Designing a minibinder against a plant TIR domain

This site, on a TIR domain-containing protein from the fabid group of plants, poses a mixed chemical problem. A binder has to cover leucine, isoleucine and aromatic side chains while accommodating the charges and backbone polar groups around them, which are costly to bury without a partner. All structures here are models, and each effect on binding comes from a calculation on the interface rather than from a measurement.

The target sequence is: MFDFDLVGTSNHRKGSSLSSSSFSYGWTYDVFLSFRGSDTRHGFTGHLYKALCDKGINTFIDDEELQRGEEITPTLMKAIEESRIAIPIFSKNYASSRFCLDELVHIVACSKEMRRLILPVFYDVDPSHVRHQMGSYEEALNSLKDRFKDDKEKLQKWRTALRQAADLSGYHFKPG

The 73-residue starting binder is: MKNLSPEERKEERKYLRKLQKIIGKLFLKMQAGIESEESDSIYDLMSDEEFDKKYEKNQKKNRKYFKKVEKAQ

In silico complex, binder last:
């Protein structure tokens, strides 16, 4: 009985007030959330998701803890492409997930090709650490470098996506 | 998606601006709640007037930055 759907019908009932299907030409979602579940699912991201749904904002939430593989799927890529706004939530362990990094690469690519908006959030991390891959981001990418040493292009795409997203004006949250 | 009329594009842009405003207000409330620690709820942390002022400041900054990114492409 594990058929939890993060885009459940109850969210659709609460979220229908802001948009009319006749005015959503090709857009399935208003917002796509990209986050590291172990860092923020039960706190910041969970609160953000509920608040967005309560305001009628059709939100796709990608909870990586529910994923069975490490590769992003065609369905996930389509959700990113069909979202008006992407919100990457940069937290301490975001870059430890190659899944999150692959998402970010596609999010940034969609922004460049299709003029999609990115609203980055820096949750208890210094934006300069994301931009320049310092601290926990340096450690994460060094670990991934060892695993993907035969794919230097993949590593460079990850680093470029982090820099480009962190160069955008975003929202910094300092819980302490 | 690619074959929107000028009127449809205008309505889509208006919807996107409304969406950005709602999200920005939410982020400002969440920022205020996190910084306060003493608040009863993250949604009741500052007056509506104070919230609106901070929201507009952030919106201007975000619009400038997105235009800069678009030009660089």

The binder has two helices joined by a loop. At the start, its first helix makes most of the contacts, laying L16, L19, L26, F27 and M30 against the target's nonpolar surface. Each design is made from the best design so far and compared with it.

The first edit, A72S, leaves predicted binding essentially unchanged. Binder position 72 lies at the end of the second helix, where neither alanine nor serine keeps hold of the target. The pose shifts, but the added hydroxyl finds no partner there, and the starting binder stays.

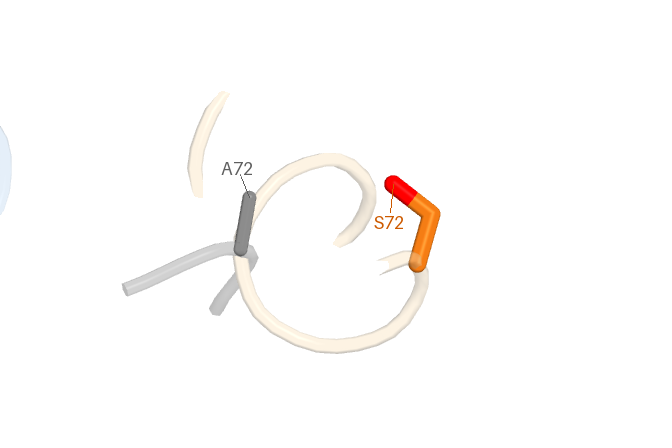
A72S, with the old binder overlaid on the new pose, the old side chain gray and the new one orange; target residues, blue in these close-ups, are too distant to appear here. Dashes in these pictures mark polar contacts in a single prediction; some don't hold up in repeat predictions, and the text doesn't count them.

With K14R, in the first helix, the modelled interaction is about as strong as before. One positive side chain replaces another and neither settles against the target, so the lysine stays.

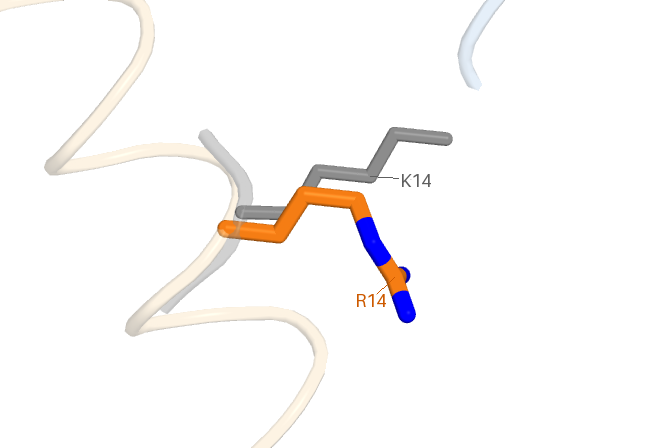
K14R, with no target residue near enough to show.

E12F, also in the first helix, reduces predicted binding. The binder's glutamate forms a hydrogen bond to target W27 and a salt bridge with target R84. Phenylalanine can do neither, and rests against target F23 and W27 instead. The pose moves, and binder L4 and E8 lose target Y25. Aromatic packing seems a poor exchange for this polar anchor, and E12 is retained.

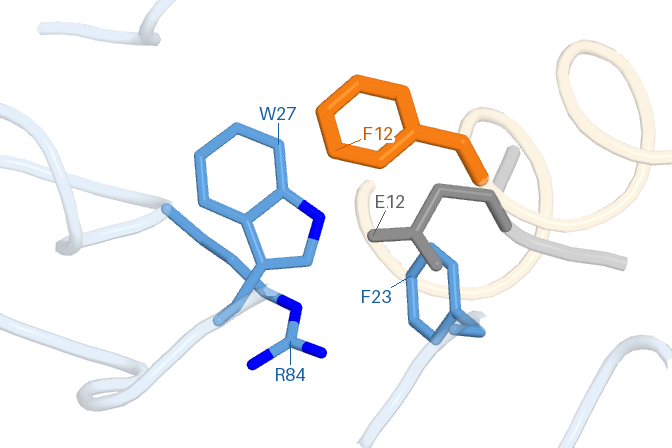
E12F beside target F23, W27 and R84.

The charge reversal K10E makes no real difference to predicted binding. Neither residue at this first-helix position engages the target steadily, which probably explains the tolerance. Binder Y55 picks up a contact with target Y171, but the edit is not kept.

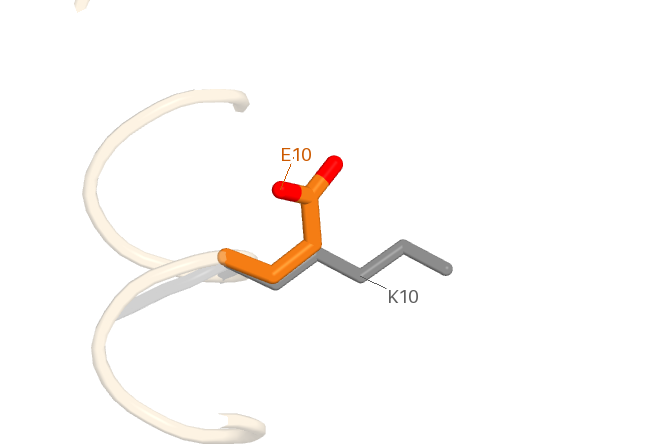
K10E, with no target residue within drawing distance.

With E37D, in the connecting loop, the modelled interaction gets stronger. The glutamate has no lasting target contact, whereas the aspartate, one methylene shorter, makes a backbone hydrogen bond with target K55. The binder also repositions: its L26 leaves target L48 and meets K55, its S41 lies against K55, and its I42 forms a backbone-to-backbone hydrogen bond with the same residue. Since the charge is unchanged, the gain plausibly comes from how the loop settles around this lysine. This becomes the best design so far.

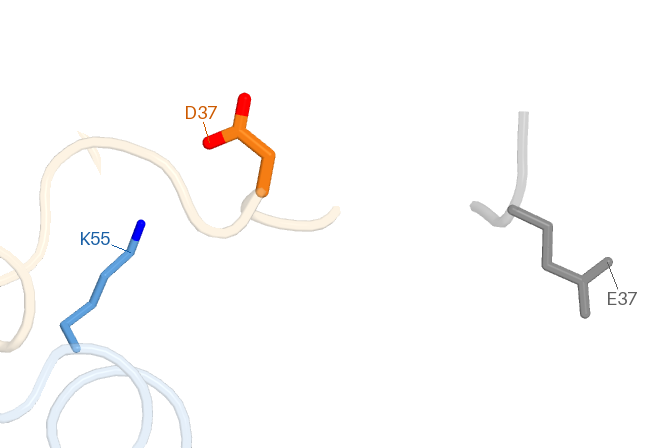
E37D and target K55, with the old binder superposed on the new pose.

F66N, in the second helix, leaves predicted binding about level. The phenylalanine's packing against target G46 and Y49 disappears, and asparagine supplies no replacement. Elsewhere, binder E12 gains packing with target W27, binder N58 meets target C53, and binder K61 hydrogen bonds to the backbone of target T59. These gains may offset the loss. F66 stays.

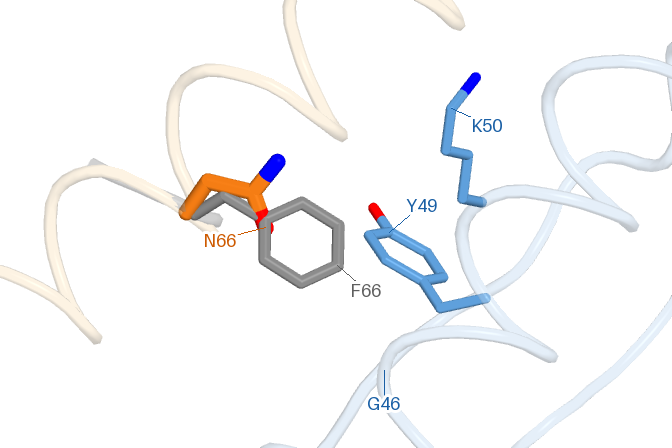
F66N near target G46, Y49 and K50.

The L45D design is predicted to bind more weakly. This loop leucine lies against target F23, while aspartate, short and charged, is ill suited to covering a ring and makes no stable contact. The pose changes, with binder L26 and S41 losing target K55 and binder F27 losing target F44. The leucine may help seat the loop, and it is retained.

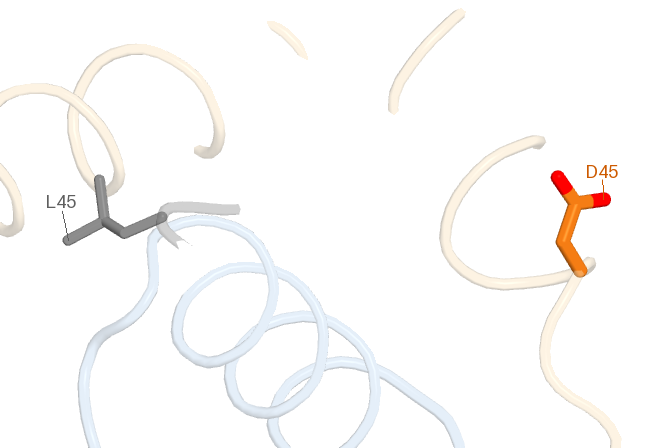
L45D, with the old binder overlaid on the new pose and no target residue close enough to show.

N62T improves predicted binding. In the binder's second helix, asparagine touches only target Y49, while threonine reaches both Y49 and C53. Its methyl group probably suits that fairly nonpolar pair better than an amide does. Binder K61 also gains a hydrogen bond to the backbone of target T59, and binder F66 reaches target K50. The best design so far now carries E37D and N62T.

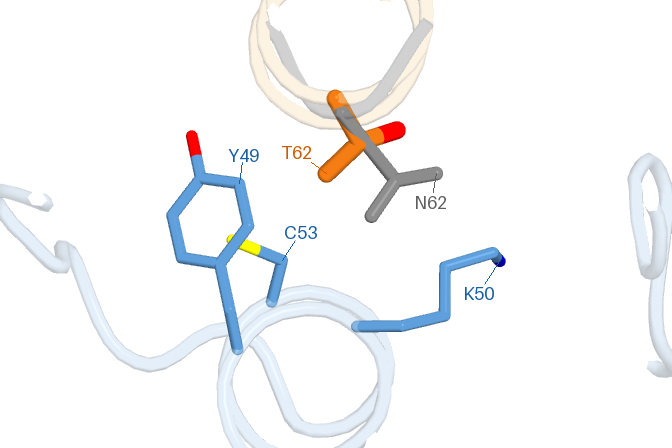
N62T among target Y49, K50 and C53.

After K68R, the modelled interaction holds about steady. Lysine at this second-helix position only grazes target L66, and arginine lies against it more fully. The extra contact brings no clear benefit, so the edit is dropped.

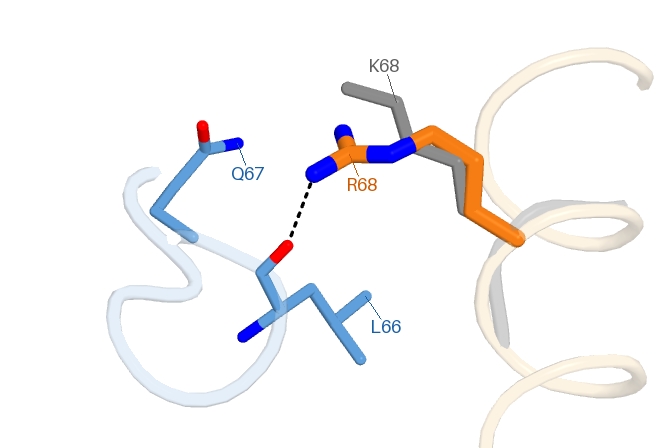
K68R next to target L66 and Q67.

M46L, in the loop, is predicted to bind about equally well. Methionine brushes target G56, whereas leucine makes a backbone hydrogen bond with target R13. Binder K54 also gains packing and a hydrogen bond at target G56. The contacts do not explain why these additions fail to help, and M46 stays.

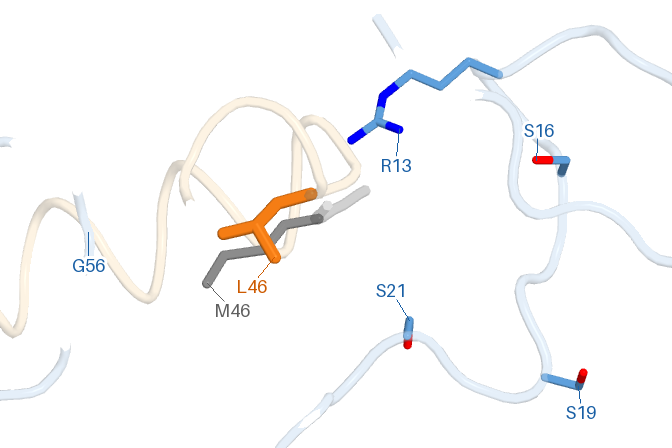
M46L with target R13, S16, S19, S21 and G56.

With I42F, the modelled interaction gets much weaker. The binder's loop isoleucine sits against target G56 and pairs its backbone with that of target K55. Phenylalanine loses both contacts and the pose shifts. Binder L26 returns from target K55 to L48, binder F27 loses target F44, and binder Q31 moves its hydrogen bond from the backbone of target K174 to that of H172. The likely reason is that the larger ring cannot fit where the two backbones approach closely. I42 is kept.

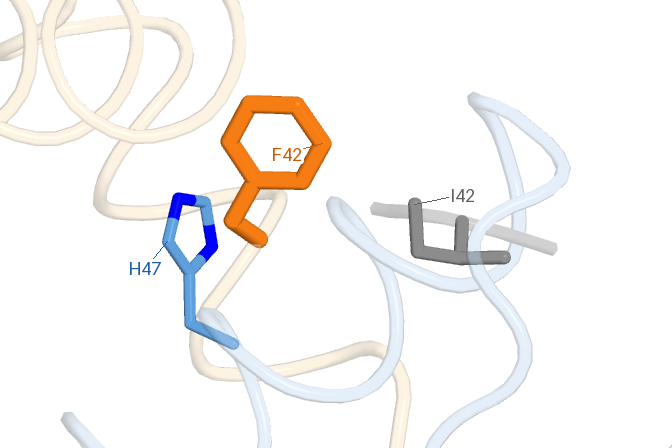
I42F and target H47, with the old binder laid over the new pose.

A72S, now tried alongside E37D and N62T, again leaves predicted binding unchanged. Alanine and serine both merely skim target L66, so the alanine remains.

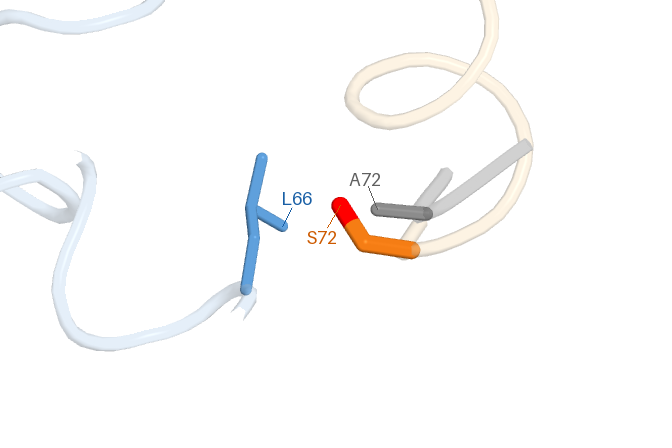
A72S near target L66.

K61S has little effect on predicted binding. The second-helix lysine hydrogen bonds to target N58 and the backbone of T59, while serine only just reaches target Y49. Meanwhile binder M1 meets target W27, and binder Q59 hydrogen bonds to target K50. Those may compensate, or the lysine's bonds may be worth little in competition with water. The edit is not adopted.

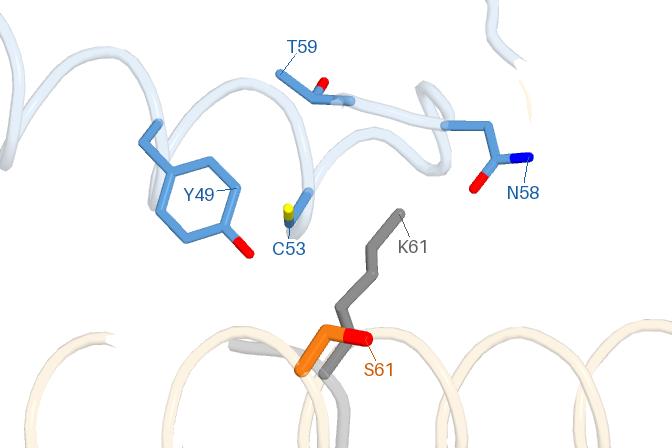
K61S with target Y49, C53, N58 and T59.

For M1L, predicted binding is much the same. The binder's terminal methionine has no persistent contact in the best design so far, while leucine touches target G26, W27 and M114, and binder E11 gains a hydrogen bond to target Y25. Contacts at a presumably mobile chain end may count for little, and M1 stays.

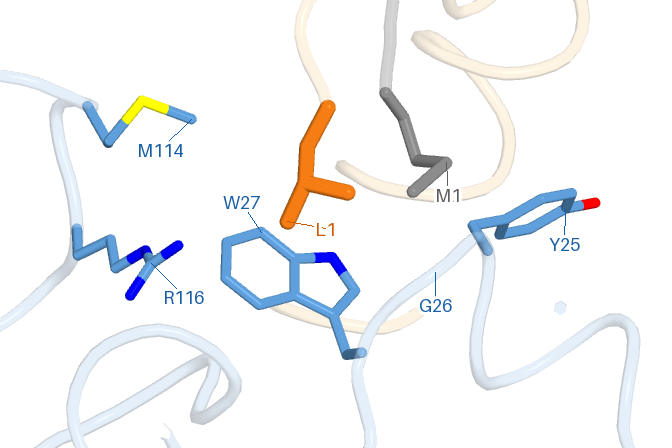
M1L with target Y25, G26, W27, M114 and R116.

F51L weakens the modelled interaction. This second-helix phenylalanine lies against target R13, and a flat aromatic face is generally a good partner for arginine. Leucine loses that contact. Binder L26 also slips from target K55 to L48, binder F27 loses target F44, and binder Q73 loses its hydrogen bond to target H42. The ring may therefore help position the wider interface, and it is retained.

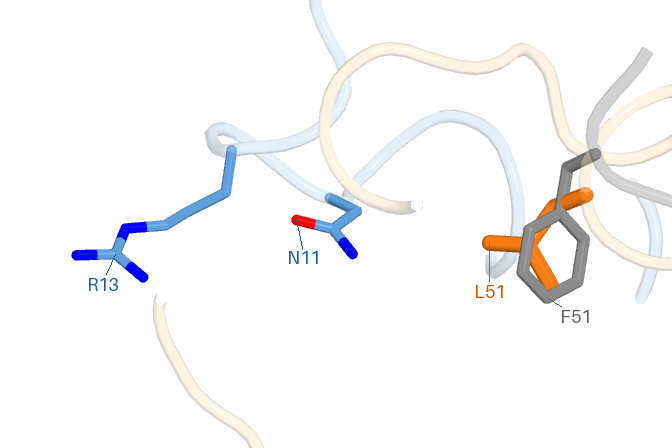
F51L beside target N11 and R13.

The best design overall carries E37D and N62T. It is predicted to bind far more tightly than the starting binder, and its interface is modelled with confidence.

Its sequence is: MKNLSPEERKEERKYLRKLQKIIGKLFLKMQAGIESDESDSIYDLMSDEEFDKKYEKNQKKTRKYFKKVEKAQ

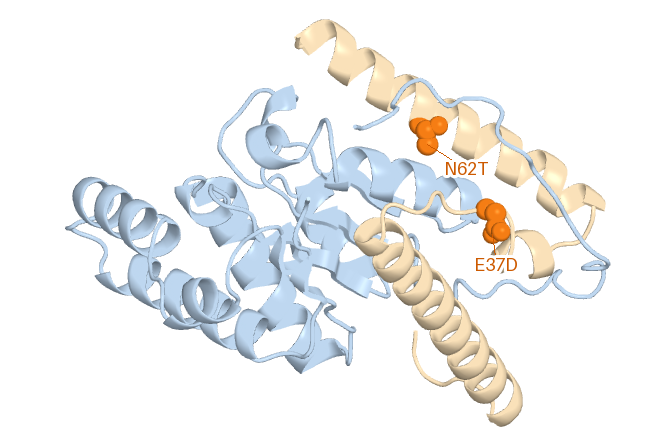
The whole final complex, with the target pale blue, the binder pale orange and the side chains changed by E37D and N62T as orange spheres.

Against this target, the predictions favor a nonpolar helical face with polar anchors beside it. Binder L16, L19, I22, L26, F27 and M30 cover target residues including F44, L48, L52, I57, I85 and I87, although none of those binder positions is tested by an edit. Binder position 12 does better with glutamate, paired with target W27 and R84, than with phenylalanine.

In the binder's loop, the models favor aspartate at 37 and isoleucine at 42, with backbone hydrogen bonds to target K55, and a nonpolar leucine at 45. In the second helix, they favor an aromatic ring at 51, against target R13, and threonine at 62, against target Y49 and C53. The things to avoid are a bulky ring at 42, a negative charge at 45, and removing the carboxylate at 12 or the ring at 51. The edits tried at binder positions 1, 10, 14, 46, 61, 66, 68 and 72 leave predicted binding about the same, even where they add contacts.